The target is Pin1 from a flowering plant (Pentapetalae), an enzyme that interconverts the cis and trans forms of peptide bonds preceding proline.

Target sequence: MASRDQVKASHILIKHQGSRRKASWKDPEGKIILTTTREAAVEQLKSIREDIVSGKANFEEVATRVSDCSSAKRGGDLGSFGRGQMQKPFEEATYALKVGDISDIVDTDSGVHIIKRTA

The binder is a helical miniprotein of 93 residues, starting as: DSDEEIRRIARKFRPLFRRLLREGADNDRAMNRFIQAILNSEDGRKFGKRFLSDQFGYTLSDISDGKLAFFLEVDDSNKELVEKMAEFLKLYQ

The predicted pose of the binder on its target:
Amino acid sequence: MASRDQVKASHILIKHQGSRRKASWKDPEGKIILTTTREAAVEQLKSIREDIVSGKANFEEVATRVSDCSSAKRGGDLGSFGRGQMQKPFEEATYALKVGDISDIVDTDSGVHIIKRTA
Amino acid sequence: DSDEEIRRIARKFRPLFRRLLREGADNDRAMNRFIQAILNSEDGRKFGKRFLSDQFGYTLSDISDGKLAFFLEVDDSNKELVEKMAEFLKLYQ
Repeated sequence: MASRDQVKASHILIKHQGSRRKASWKDPEGKIILTTTREAAVEQLKSIREDIVSGKANFEEVATRVSDCSSAKRGGDLGSFGRGQMQKPFEEATYALKVGDISDIVDTDSGVHIIKRTA
Repeated sequence: DSDEEIRRIARKFRPLFRRLLREGADNDRAMNRFIQAILNSEDGRKFGKRFLSDQFGYTLSDISDGKLAFFLEVDDSNKELVEKMAEFLKLYQ
């Protein structure tokens, strides 16, 4: 019986004016999302990534406060997934990471992400 | 989770879904409210995971709360979610 190749990841999502759904658990009316350019979201997330990689901030604590995905309530944790289960750019970025690594900015229809591979 | 338990929970969500339809599937705020109602309670999450399993073919035991949130909030469009939810609710009348 063949086993499936699973990964485990957490993420931080920032939505912006171009996001497919312009509302979230923390911005239910879209007031901030509707005024956030994609470029501003990318710059914010780059700053967050640098703070985390340098040890100035914790990924899960930032995710809880910042992420537009409800996984924020669990530090951004998405649990395990296999191929074919997530948006393709998100899947490809996750599988390219070594365990413990954090991706560059990943751009999807939902917004911009950074991904931490945890297994 | 038995079909009967899911049918009981579905009775809670059917009126919320009808309200979403009145407000319009293109209404991001209304869609977000419906999704958050699913995500914010244990019964809602059971219902949501069964919905993903039934309509999208994922193995129920493989759906974490985080994966559920990702699929409902990030991965799918309002139109597809509404169409699939309508089909799902018919199964649990």

The site on Pin1 includes a largely nonpolar pocket formed by H11, L78, M86 and F90. Around it lie polar residues such as S70, Q87 and S110, and a loop carrying the basic R20 and R21.

All structures and outcomes here are computed predictions, with no experimental check. Each trial mutates the incumbent, the best binder so far, and is compared with it. Mutations carry forward only when the variant becomes the incumbent.

What do D65->E and F70->R do in trial 1? Both lie in binder helix 4, where D65 rests against target R74 and F70 occupies the pocket.

Result: Predicted affinity falls sharply, and the binder cannot be placed reliably. Putting a charge where an aromatic ring meets nonpolar side chains is the likely cause, though the two mutations are not separated.

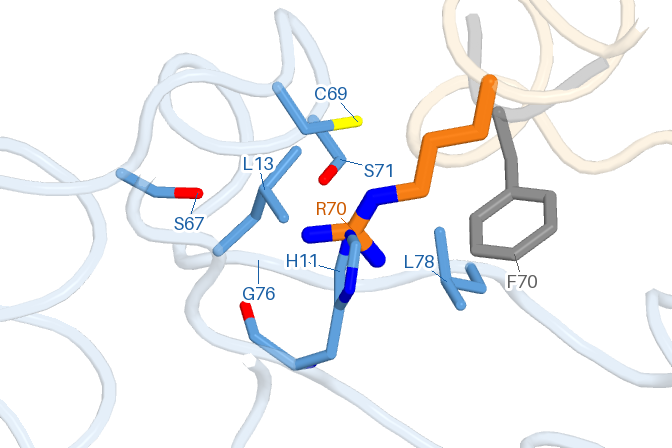
F70->R laid onto the earlier pose (old side chain gray, new orange), with target residues including H11, L13 and L78 in blue. Throughout, dashed lines are the polar contacts of just the one model drawn; the text follows the consensus of the predictions, so the two can differ.

How does trial 2 fare with F70->Y and V74->N? F70 sits in the pocket, while V74, further along helix 4, touches target C69 and S110.

Result: The modelled interaction gets stronger, making this the incumbent. Y70 keeps the pocket contacts and adds a hydrogen bond to target Q87, while the N74 side chain bonds to target S110. Either polar group may help by pairing with the pocket's rim.

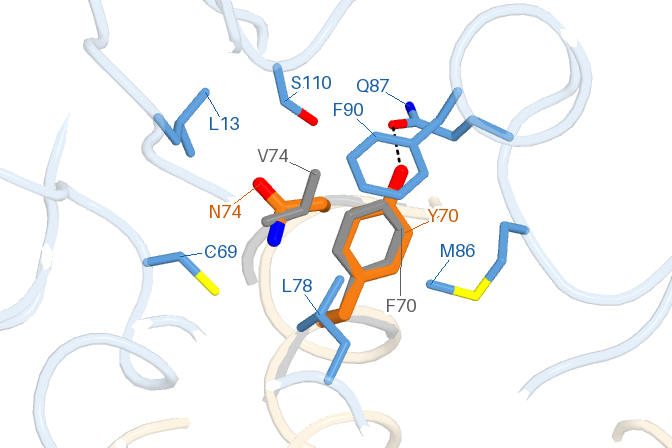
F70->Y and V74->N with target L78, M86, Q87 and S110.

What follows from K67->V and Y70->W in trial 3? K67, in helix 4, lies against target F81 and hydrogen-bonds to target S80 and Q85; Y70 holds the pocket.

Result: The predicted effect is negative. V67 only grazes the target, and W70 reaches target H113 but gives up the Q87 hydrogen bond. The larger ring probably cannot repay the polar contacts lost at both positions.

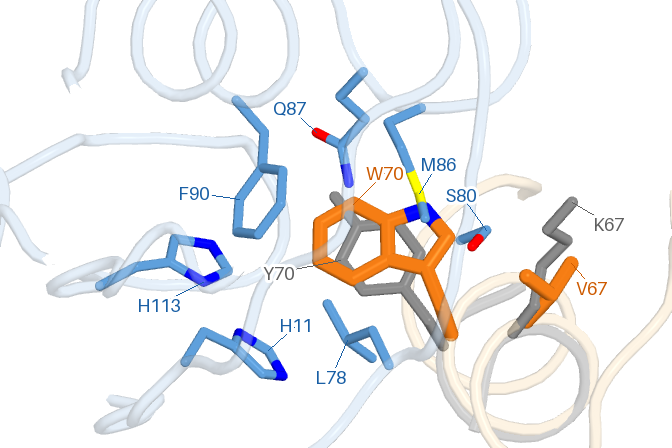
K67->V and Y70->W with target S80, Q87, F90 and H113.

Trial 4 pairs D65->S with L81->P in helix 5. The old residues only brush target R74 and R21, respectively. What happens?

Result: The pair is predicted to impair binding severely, leaving no dependable bound arrangement. Such light contacts do not explain this. Proline, which lacks a backbone hydrogen-bond donor, may disrupt helix 5.

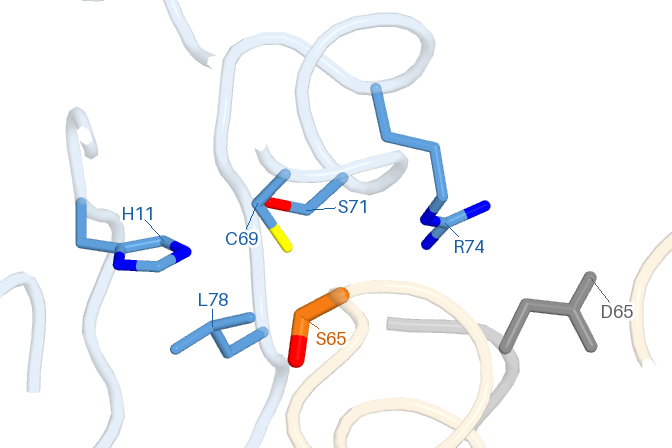
D65->S laid onto the earlier pose, near target S71, R74 and L78.

What about F71->I and N74->H in trial 5? F71, in helix 4, has no consistent target contact, while N74 hydrogen-bonds to target R20, Q87 and S110.

Result: Predicted affinity rises, and both mutations enter the incumbent. I71 skims target Q85; H74 keeps a side-chain bond to target S110 and leans on Q87. The imidazole may suit this rim, but the gain could equally come from position 71.

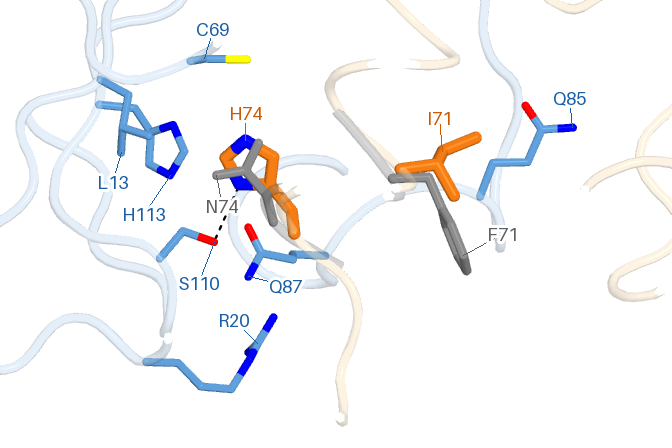
F71->I and N74->H with target R20, Q85, Q87 and S110.

How do R29->K and D62->N compare in trial 6? R29, in helix 2, forms a salt bridge with target E29, and loop residue D62 grazes target S80.

Result: Predicted affinity is essentially unchanged, so the incumbent stays. K29 preserves the salt bridge, suggesting that either positive side chain serves, and N62 remains peripheral.

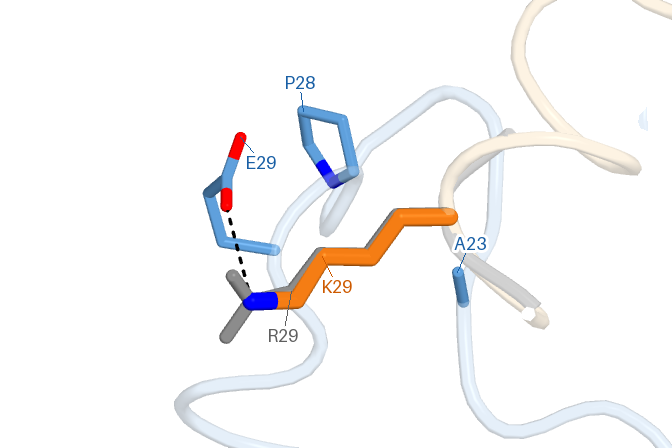
R29->K with target A23, P28 and E29.

What comes of R29->A and K67->E in trial 7? R29 pairs with target E29, and K67 contacts target L78, S80, F81 and Q85.

Result: The modelled interaction gets weaker. A29 cannot form the salt bridge, although binder R33 takes it up. E67 loses target S80 and F81, and binder D65 loses target R74. As in trial 3, removing K67 plausibly contributes, but neither trial isolates it.

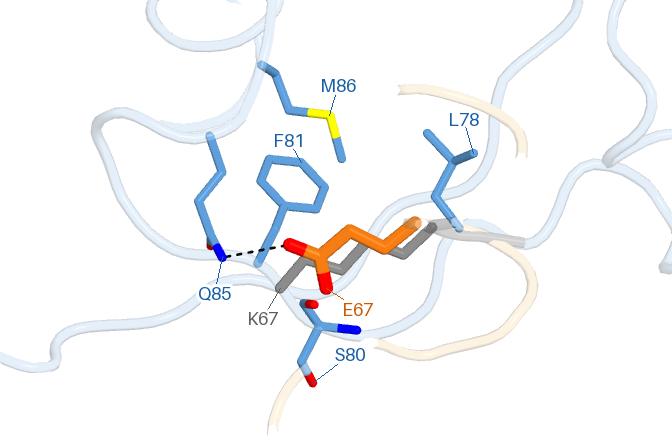
K67->E with target L78, S80, F81 and Q85.

Trial 8 introduces H74->E and D76->I. H74 rests on target Q87 and S110, and loop residue D76 lightly contacts target R20. What is the effect?

Result: The predicted effect is neutral, and neither is kept. E74 gains a salt bridge with target K15, and the I76 backbone bonds to target R21. Lost packing by binder K67 and Y70 may offset these gains.

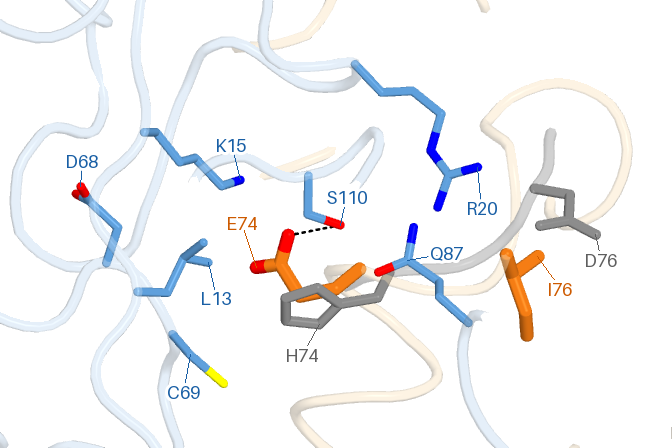
H74->E and D76->I with target K15, R20 and S110.

What if D76->I comes with D75->K, as in trial 9? D75, at the end of helix 4, bonds through its backbone to target R20, which D76 just brushes.

Result: This combination is predicted to improve binding and becomes the incumbent. K75 lies along target Q85 and M86, the I76 backbone bonds to target R20 and R21, and binder Y70 gains a bond to the target Q87 backbone. Lysine's long chain may help seat this segment; the aspartates had formed no salt bridges with the nearby arginines.

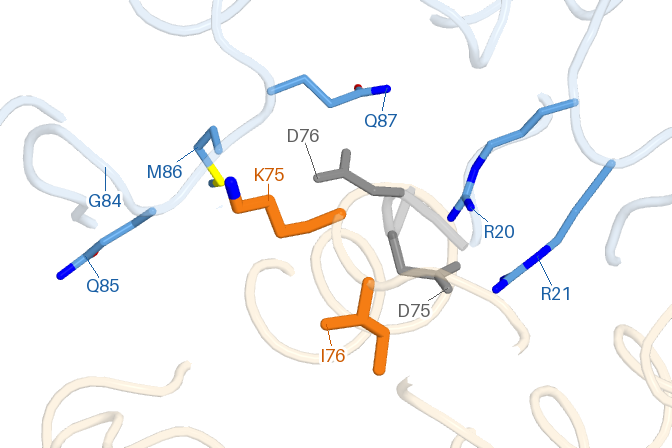
D75->K and D76->I with target R20, R21, Q85 and M86.

Where do D62->E and H74->N lead in trial 10? D62 skims target S80, while H74 touches target C69 and hydrogen-bonds to S110.

Result: The modelled interaction holds steady, as does the incumbent. E62 stays marginal, and N74 preserves the hydrogen bonds to target R20, Q87 and S110, so the ring seems dispensable.

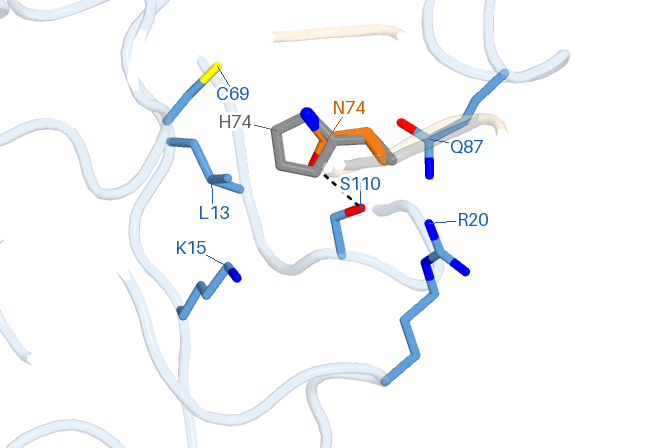
H74->N with target R20, C69, Q87 and S110.

How does trial 11 turn out with M31->Q and L72->E? Both old residues meet target R21, M31 by packing from helix 2 and L72 through a backbone hydrogen bond from helix 4.

Result: Predicted affinity falls. Q31 scarcely reaches target R21, though E72 retains the backbone bond. Nonpolar side chains here may support the arginine's aliphatic stem or the binder's own fold.

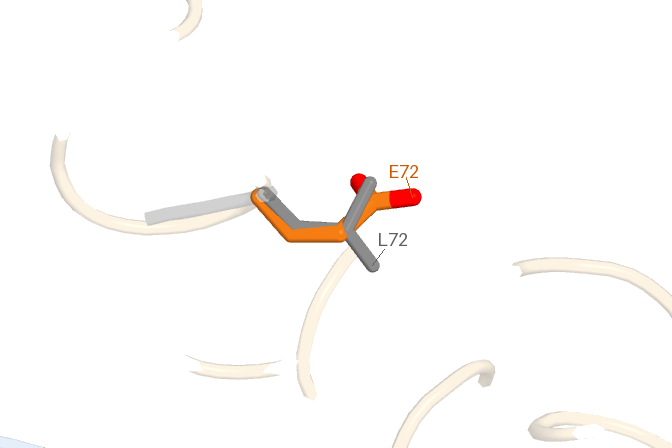
L72->E, with no target residue near enough to be drawn.

What do Y70->I and I76->V bring in trial 12? Y70 fills the pocket and bonds to target Q87, while the I76 backbone holds target R20 and R21.

Result: The predicted effect is strongly negative. V76 keeps its backbone bonds, but I70 retains only target L78 and M86. A short, branched side chain probably leaves the pocket underfilled, so being hydrophobic appears insufficient.

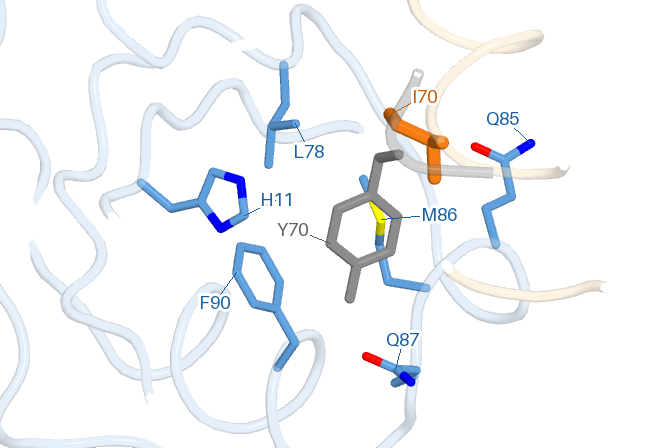
Y70->I with target H11, L78, M86 and F90.

Trial 13 makes I71->L and K79->E. I71 grazes target Q85, and K79, in helix 5, has no lasting target contact. How does it compare?

Result: Predicted binding is about the same, and the incumbent stands. L71 brushes target Q85 and M86 while E79 remains unengaged, which likely explains the tolerance.

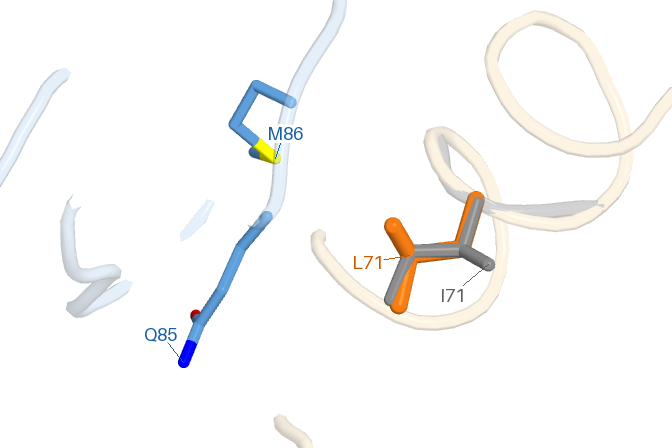
I71->L with target Q85 and M86.

What happens with N32->Y and Y70->W in trial 14? N32, in helix 2, touches target A23 and bonds to the S24 backbone; Y70 links the pocket to target Q87.

Result: The modelled interaction gets much weaker. Y32 spreads onto target W25 and P28, and W70 again reaches target H113 without hydrogen-bonding to Q87. Binder D28, Q36 and Y58 lose packing, suggesting that the added bulk unsettles the surrounding fit.

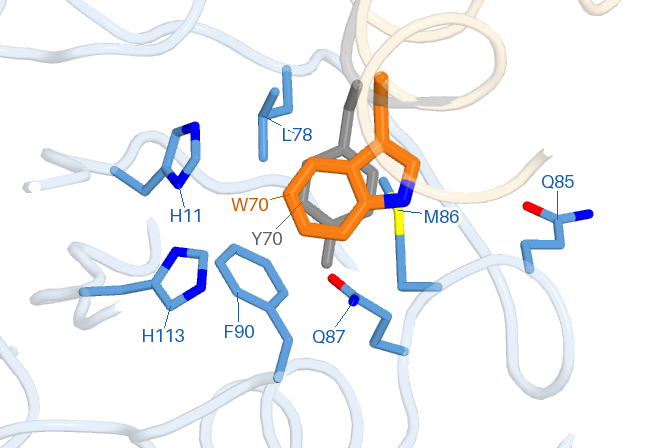
Y70->W with target H11, M86, Q87 and H113.

How do I71->L and H74->N behave together in trial 15? I71 lightly meets target Q85, and H74 sits against target C69 and S110.

Result: There is no clear change in predicted affinity, so neither carries forward. L71 stays at the margin and N74 keeps the hydrogen bonds, consistent with trials 10 and 13.

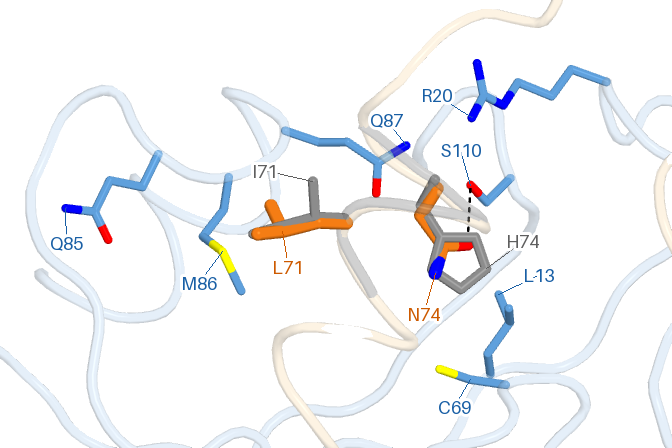
I71->L and H74->N with target Q85, M86, Q87 and S110.

What is the effect of E73->Q and K75->R in trial 16? E73, in helix 4, hydrogen-bonds to target S70, and K75 lies along target Q85 and M86.

Result: The predicted effect is negligible, leaving the incumbent in place. Q73 makes the same contacts, so the negative charge appears unnecessary. R75 adds bonds to the backbone of target G84 and M86 without evident benefit.

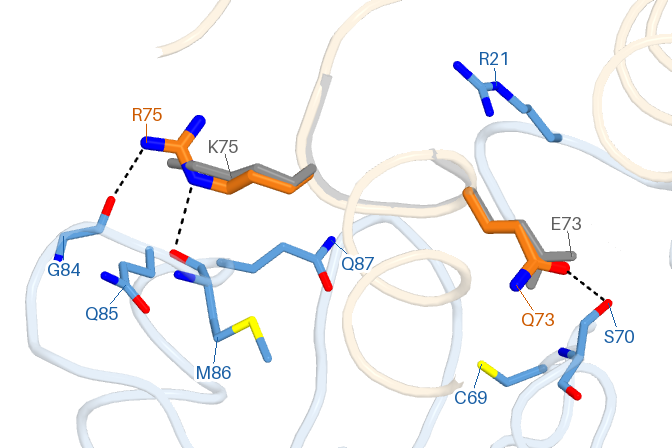
E73->Q and K75->R with target S70, G84, Q85 and M86.

Trial 17 places Q36->E and L39->E in helix 2. Q36 rests on target W25 and bonds to target S70, which L39 only skims. What follows?

Result: The mutations are predicted to impair binding. E36 bonds to the target W25 backbone and E39 takes over the S70 bond, but binder N32, D65 and A69 lose contacts. Two neighboring carboxylates may be costly to desolvate and may shift the helix.

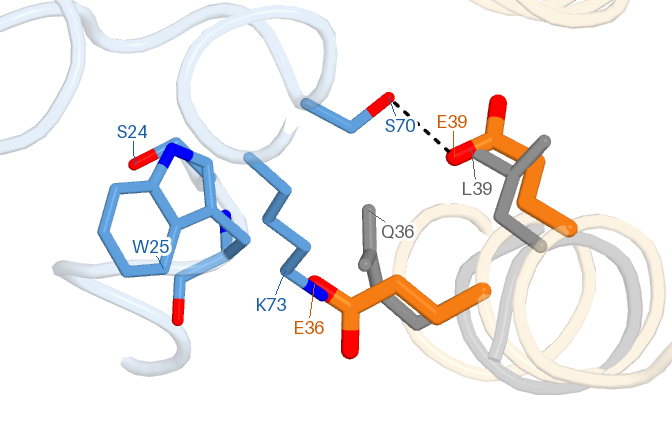
Q36->E and L39->E with target S24, W25, S70 and K73.

What do H74->N and S77->D do in trial 18? H74 contacts target C69 and S110, while loop residue S77 brushes target R20 and R21.

Result: Predicted affinity stays level, and the incumbent remains. N74 again preserves the hydrogen bonds. D77 settles against target R20 without a salt bridge, while binder E73 and I76 lose their backbone bonds to it, perhaps an even trade.

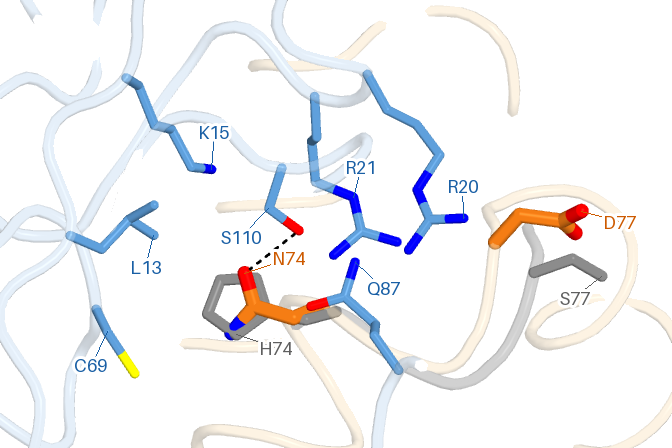
H74->N and S77->D with target R20, R21, Q87 and S110.

The best design overall comes from trial 9. It carries F70->Y, F71->I, V74->H, D75->K and D76->I, has a confidently modelled interface, and is predicted to bind far better than the start.

Final sequence: DSDEEIRRIARKFRPLFRRLLREGADNDRAMNRFIQAILNSEDGRKFGKRFLSDQFGYTLSDISDGKLAYILEHKISNKELVEKMAEFLKLYQ

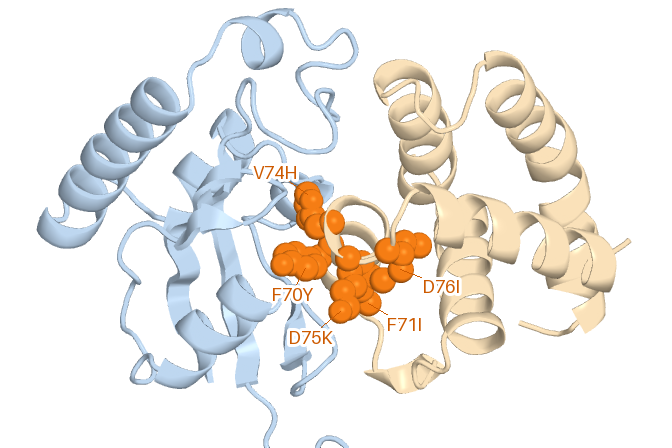
The final complex, with Pin1 pale blue, the binder pale orange and side chains that differ from the start as orange spheres.

What does this target want from a binder? The predictions favor an aromatic anchor at binder position 70, preferably tyrosine, which fills the pocket and hydrogen-bonds to target Q87. Around it, they favor lysine at binder position 67, glutamate or glutamine at 73, and a hydrogen-bond partner for target S110 at 74, where histidine, asparagine and glutamate all serve. Isoleucine or leucine suits 71, and a long basic residue at 75 works alongside isoleucine at 76, whose backbone engages target R20 and R21. On binder helix 2, they favor keeping M31, N32, Q36 and a positive charge at 29.

Since mutations come in pairs, the warnings are inferences. The predictions argue against arginine, isoleucine or tryptophan at binder position 70, extra bulk at 32, polar replacements at 31 and 72, paired acids at 36 and 39, and proline within helix 5. Added contacts alone do not ensure higher predicted affinity, especially when they displace existing ones.